# Exploring a nanobody interface with an RRM domain

The target is an RRM domain-containing protein from Bilateria: MDPVNMWKTSSSTTTTTTTCNENGSLQDKATSSSSDSQINCSSSTPPGPDSNKLKAILERTNYPHQVTAGQRKYGGPPADCPDTTPEIGSEIFVGRIPKDVYEDELIPLFEKIGKLWDLRLMIDPLSSQSRGYAFITYCNKEDAQKAVQEVS

The starting binder is a nanobody: QVQLVESGGGLVQAGGSLRLSCAASGRSISGYDMGWFRQAQGKEREFVATIDSDDRSTYYTNSVKGRFTISRDDATNTVYLQMNSLKPEDTAIYYCAAVFLVPRGGQEPTYIAAYWGQGTQVTVSS

Folding the sequences together gives this model.
């Protein structure tokens, strides 16, 4: 269950993605019974950030970047904020992120609020699709508080 | 990036109606939660309404509930705000936005606007 579902958000149907390959197998990518999407073979572009935008961000910030089975991680720690652990309350959760939005777009948006310690976009480990939520840690607790107060 | 352009603002008498439009470009809004915010002179920008991308659920701030209706047409990449029974207190610059949800740990969640339009002025005269 996604953390967003702990709130009184509208019930959302989780989309079941069916893929087909040369083996001719079809499989659900998720356990939820959300979608009747009828699908055969998928040959669409792999999900992910715009590589040129992400490369430009990483060159500008020198932050580490790592993709693992369950997340796309930026920072943690930042290149220029070494060896410190952010204090409790420095992390925010961001949900209902569109599935085509990745860290290339999220990083610039949240950097406006304060210096990031890390940003972790959660992905489905099997499909690498974004799960639509992220954890963002600021270097300063005050910036995390500012982010949750709806800065606009 | 999503680019948003609002239109439909203007001067209207109290009790009147206006319909705001928000034309989106650069990307389809079909996967985006969309909303309207407003900012009166000298005040903080405030939430007005949102409409969810998946089930079209709508949420309104209390002061506009029953008078305003948010809608969307993903085929034309447009969001609307129908404003009826307008009051002088509704005078503000209205902004269209694409939003993300930030839960507040046991409190009401907030919406962070990821992309904003430039705004359209609505002025309600008494």

The target site comprises a strand (Glu91 to Gly95), a loop carrying Arg96, Pro98 and Asp100, and helices presenting Glu105, Leu109, Phe110 and Val148.

Every structure and binding outcome here is computed, not measured. Numbering runs sequentially along each chain, without an antibody scheme. Mutations are always in the binder, and each variant is built on and compared with the reference, the best design so far.

## Variant 1

Problem: In CDR2, Ser53 grazes target Arg96 and Ser57 has no steady contact. How would predicted binding shift with S53T+S57R?

Solution: It would likely weaken. The pose shifts, but Thr53 still grazes Arg96 and Arg57 finds no partner, leaving the decline unexplained.

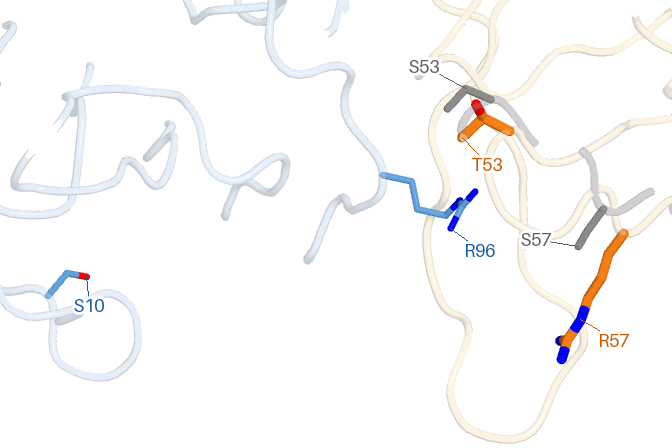
S53T+S57R with target Ser10 and Arg96, showing old side chains in gray, new ones in orange and target residues in blue. In every panel, a dashed line is a polar contact in that particular model; the text counts only contacts that most of the models share.

## Variant 2

Problem: Tyr32 in CDR1 packs against target Pro98 and Val101 and hydrogen-bonds to Asp100. Categorise Y32I: affinity-enhancing, affinity-reducing or affinity-neutral in the prediction.

Solution: Strongly affinity-reducing, as predicted, with no reliable pose. Isoleucine lacks the ring and hydroxyl that probably suit this partly polar loop.

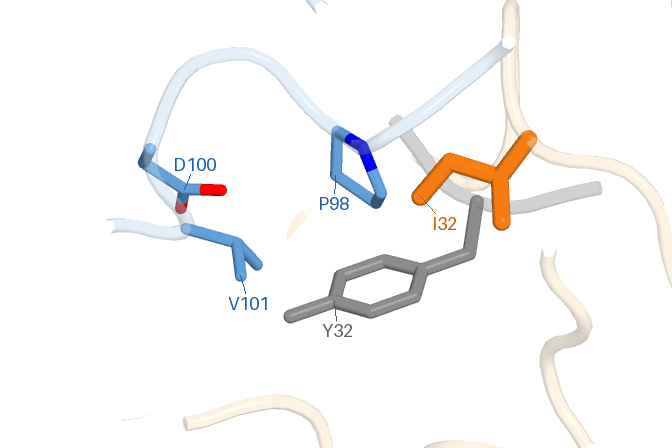
Y32I with target Pro98, Asp100 and Val101.

## Variant 3

Problem: In CDR3, Phe100 nestles among target Val94, Ile97, Pro98, Leu106, Leu109 and Phe110, while Ile112 meets Phe110. Is F100K+I112L predicted to bind more tightly than the reference?

Solution: No, less tightly, and its placement is uncertain. Burying lysine in a hydrophobic pocket is the likely cost, though Leu112 may contribute.

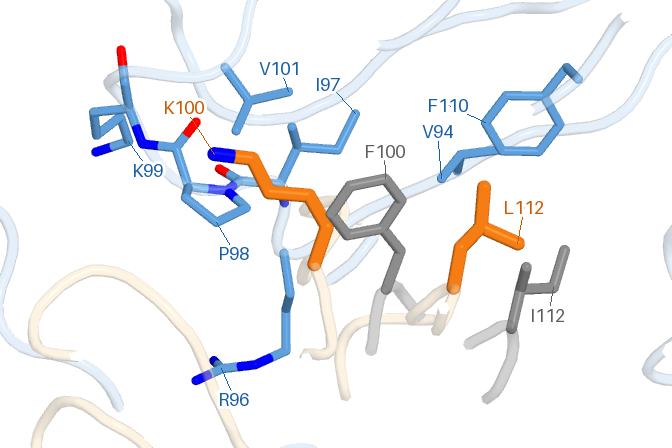
F100K+I112L with target residues including Val94, Ile97 and Phe110.

## Variant 4

Problem: F100E alone replaces that pocket-filling ring. Is this variant expected to bind worse?

Solution: Yes, worse in the prediction. The binder adopts a different pose, with Glu100 merely brushing target Ser152. The nonpolar pocket presumably cannot compensate a buried charge.

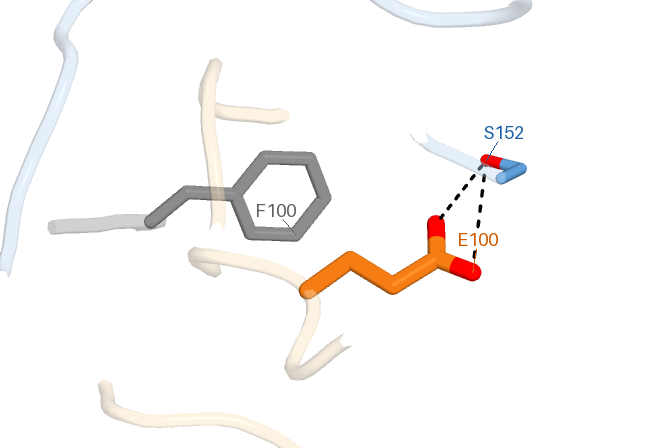
F100E with target Ser152.

## Variant 5

Problem: Y32P+D54N replaces the tyrosine on the target's Pro98 loop and a CDR2 aspartate salt-bridged to target Arg96. Is it predicted to be the better binder?

Solution: No, predicted far worse, without a dependable pose. Losing Tyr32 could suffice, given variant 2, but the mutations are not separated.

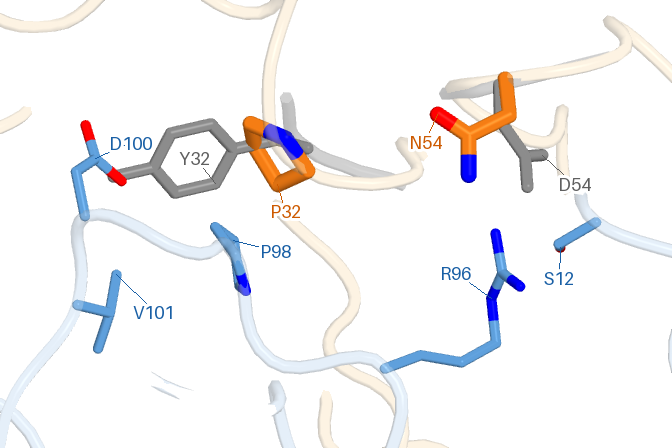
Y32P+D54N with target residues including Arg96, Pro98 and Asp100.

## Variant 6

Problem: Gly105 and Gln107 in CDR3 have no steady target contacts. How would predicted binding shift with G105R+Q107R?

Solution: It would probably strengthen greatly, and this becomes the reference. The pose shifts: binder Ile112 gains target Ala147, while Tyr32 and Thr110 lose hydrogen bonds to target Asp100 and Val148, respectively. Neither arginine makes a lasting contact, so altered loop shape or overall charge is only a possible explanation.

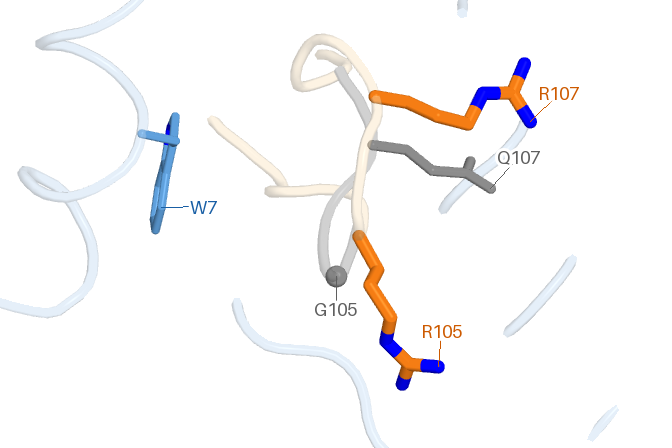
G105R+Q107R with target Trp7.

## Variant 7

Problem: Tyr32 now packs against target Pro98, and both it and CDR3's Tyr115 hydrogen-bond to target Glu105. Categorise the predicted effect of Y32P+Y115Q on affinity.

Solution: Strongly affinity-reducing in the model, with no trustworthy pose. Proline can replace neither the ring nor the hydroxyl of Tyr32, though Gln115 may share responsibility.

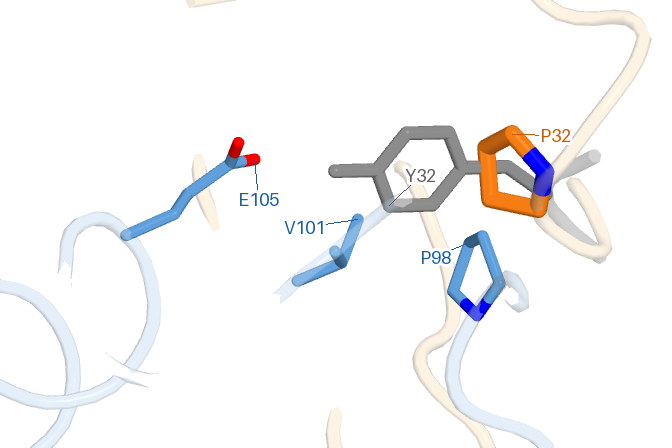
Y32P with target Pro98, Val101 and Glu105.

## Variant 8

Problem: In CDR2, Asp52 forms a salt bridge with target Lys8, and Asp55 brushes Thr14. Is D52S+D55Y predicted to bind more tightly than the reference?

Solution: No, predicted much less tightly. The pose shifts, Ser52 only grazes target Arg96, Tyr55 has no steady partner, and binder Asp54 loses its Arg96 bridge. Lost charge pairing or the added bulk could be responsible.

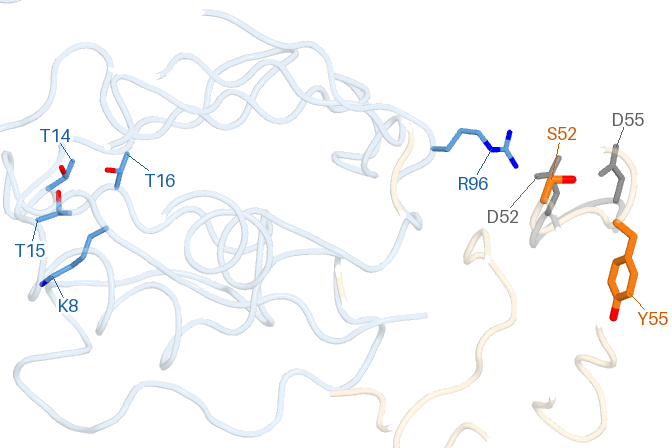
D52S+D55Y with target residues including Lys8, Thr14 and Arg96.

## Variant 9

Problem: Ser57 skims target Ser12 to Thr14. In CDR3, Pro103 packs against target Trp7 and Phe93, while Glu108 has no steady contact. Is S57R+P103A+E108P expected to bind worse?

Solution: No, predicted better, and it becomes the reference. In a shifted pose, Ala103 hydrogen-bonds backbone to backbone with target Phe93, and binder Tyr32 regains its bond to target Asp100. Arg57 and Pro108 lack steady contacts. Alanine supplies the backbone NH that proline lacks, a plausible but unisolated cause.

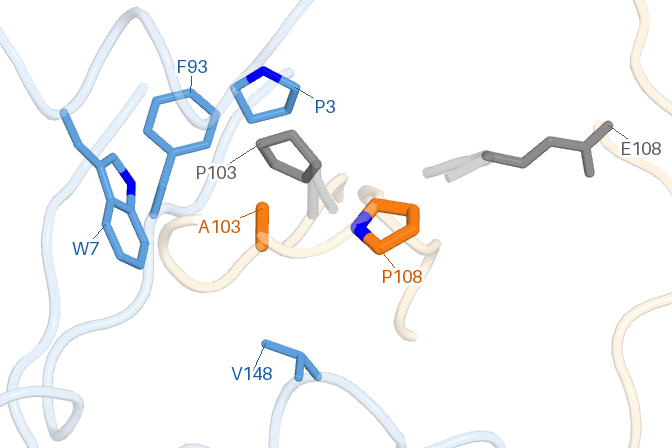
P103A+E108P with target Pro3, Trp7, Phe93 and Val148.

## Variant 10

Problem: Asp52 now pairs with target Arg96, and Asp55 has no steady contact. Is D52T+D55G predicted to be the better binder?

Solution: No, predicted comparable. Thr52 only brushes Arg96, Gly55 stays unengaged, and binder Asp54 loses its Arg96 bridge. These charge pairs appear dispensable here, so lost pairing may not explain variant 8.

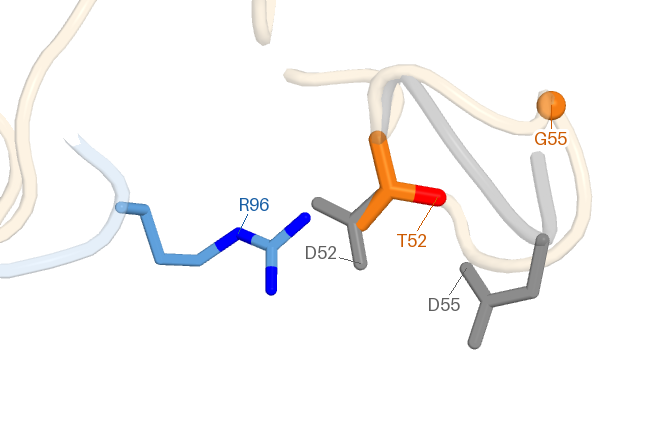
D52T+D55G with target Arg96.

## Variant 11

Problem: Gly31 in CDR1 lightly touches target Pro98. How would predicted binding shift with G31T?

Solution: It would probably not shift. Thr31 packs against Pro98, but binder Tyr32 loses its hydrogen bond to target Asp100, perhaps cancelling the gain.

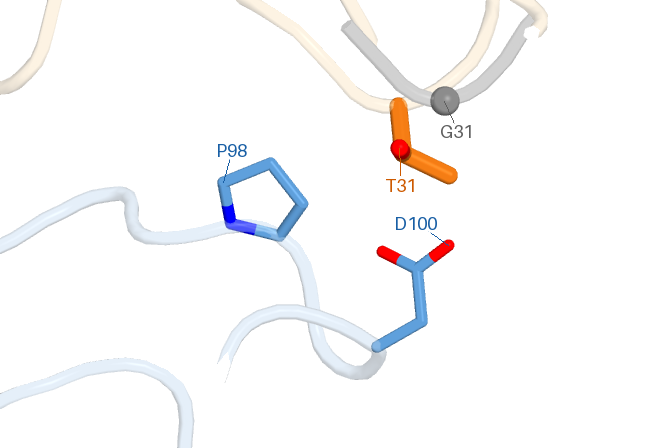
G31T with target Pro98 and Asp100.

## Variant 12

Problem: Ile112 in CDR3 rests against target Phe110. Categorise the predicted effect of I112F on affinity.

Solution: Affinity-enhancing in the model, making this the reference. Phe112 reaches target Leu109 and Ile113 as well as Phe110. The broad ring probably covers this hydrophobic helix face more fully.

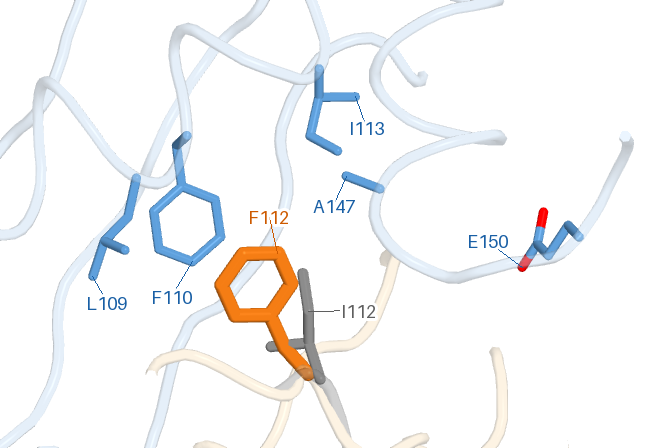
I112F with target residues including Leu109, Phe110 and Ile113.

## Variant 13

Problem: Ala103 bonds to the backbone of target Phe93, and Phe112 covers the helix. Is A103I+F112I predicted to bind more tightly than the reference?

Solution: No, predicted less tightly. Ile103 keeps the backbone bond and adds packing against Phe93, but Ile112 retains only target Phe110. Reversing variant 12 is the likely cost.

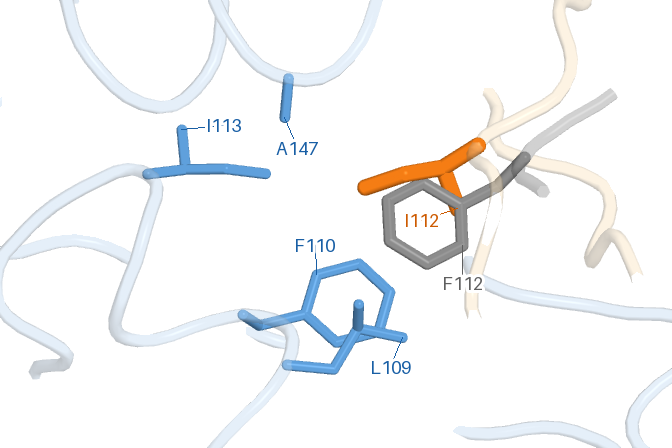
F112I with target Leu109, Phe110, Ile113 and Ala147.

## Variant 14

Problem: Y32V+F112G+Y115H replaces Tyr32 on the target's Pro98 loop, Phe112 on its helix, and Tyr115, which meets target Glu105 and Leu109. Is it expected to bind worse?

Solution: Yes, far worse in the prediction. In a shifted pose, Val32 keeps only target Pro98, Gly112 grazes target Val151, and His115 scarcely reaches Glu105. Smaller side chains probably leave too much surface uncovered, though their individual costs are unresolved.

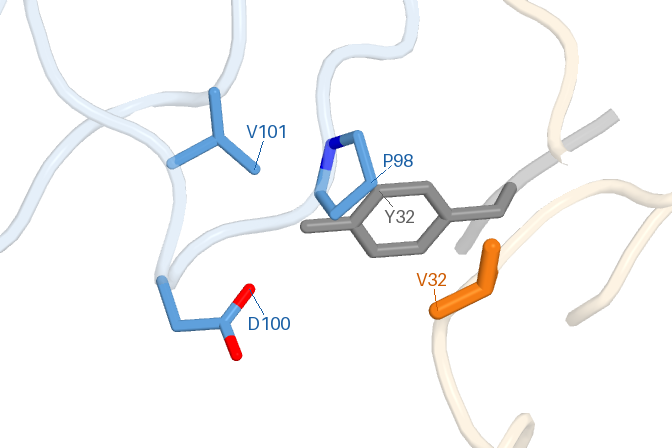
Y32V with target Pro98, Asp100 and Val101.

## Variant 15

Problem: Arg104 in CDR3 hydrogen-bonds to target Gly89's backbone and packs against Ala144, Gln145 and Val148, close to the like-charged Lys141. Is A103I+R104P+F112I, which also alters the strand and helix contacts, predicted to be the better binder?

Solution: No, predicted worse. The pose shifts and Pro104 keeps only Val148, although binder Arg105 gains a salt bridge to target Glu91. Ile103 and Ile112 behave as in variant 13, which already declines, so proline's own effect is unclear.

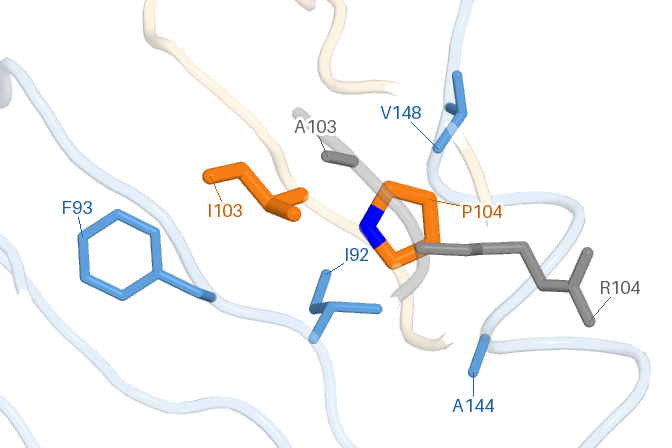
A103I+R104P with target Ile92, Phe93, Ala144 and Val148.

## Variant 16

Problem: Ser53 in CDR2 grazes target Arg96. How would predicted binding shift with S53T alone?

Solution: It would probably not shift. Thr53 makes the same glancing contact, while binder Asp54 loses its Arg96 bridge, again suggesting that this pairing is optional.

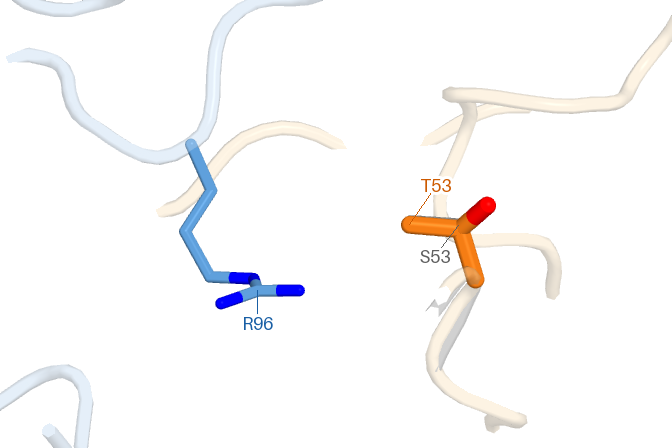
S53T with target Arg96.

## Variant 17

Problem: Asp52 only brushes target Arg96 in this reference, and Phe100 fills the hydrophobic pocket. Categorise the predicted effect of D52Y+F100Y on affinity.

Solution: Affinity-neutral in the model. Tyr52 packs against Arg96, Tyr100 preserves the pocket contacts, and binder Arg27 loses its bridge to target Asp100. The pocket seems to accept either ring, although opposing effects could be hidden.

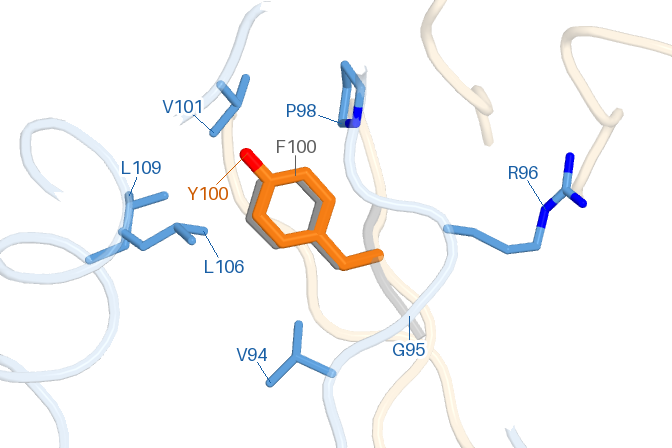
F100Y with target residues including Val94, Pro98, Leu106 and Leu109.

## Variant 18

Problem: Gly31 brushes target Pro98, Tyr32 lies on that loop while bonding to Asp100, and Phe112 covers the helix. Is G31M+Y32V+F112I predicted to bind more tightly than the reference?

Solution: No, predicted less tightly. Met31 finds no steady partner, Val32 keeps only Pro98, and Ile112 only target Phe110. Losing the aromatic rings probably explains the decline.

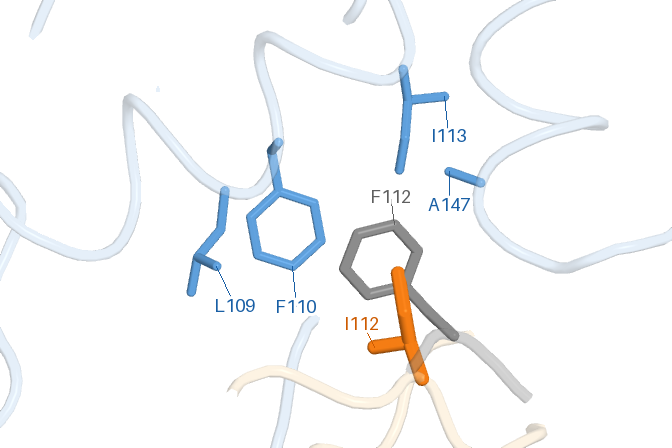
F112I with target Leu109, Phe110, Ile113 and Ala147.

## What this target wants

The best design is variant 12, carrying S57R+P103A+G105R+Q107R+E108P+I112F. It has a confidently modelled interface and is predicted to bind far better than the start.

Its sequence is: QVQLVESGGGLVQAGGSLRLSCAASGRSISGYDMGWFRQAQGKEREFVATIDSDDRRTYYTNSVKGRFTISRDDATNTVYLQMNSLKPEDTAIYYCAAVFLVARRGRPPTYFAAYWGQGTQVTVSS

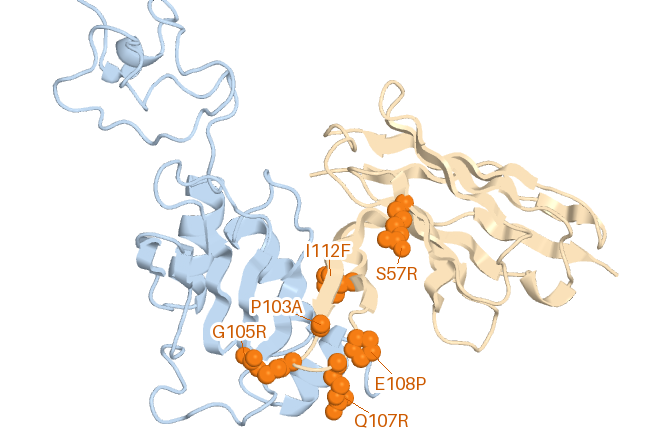
The final complex, with the target pale blue, the binder pale orange and side chains differing from the start as orange spheres.

The predictions favor aromatic binder residues: phenylalanine, or perhaps tyrosine, at 100 in the hydrophobic pocket, phenylalanine at 112 over target Leu109, Phe110 and Ile113, and tyrosine at 32 against the Pro98 loop. Tyr115 bonds to target Glu105, though it is never tested alone.

Along the target strand, binder Leu101 and Ala103 pair with the backbone of Gly95 and Phe93, which suggests keeping a free backbone NH at 103. The arginine pair at 105 and 107 is favored for reasons the contacts do not reveal. Binder Arg27 and Asp33 provide salt bridges in the final model, while those from CDR2 appear negotiable.

The predictions argue against a charge at binder position 100, against isoleucine or proline at 32, and against shrinking the ring at 112.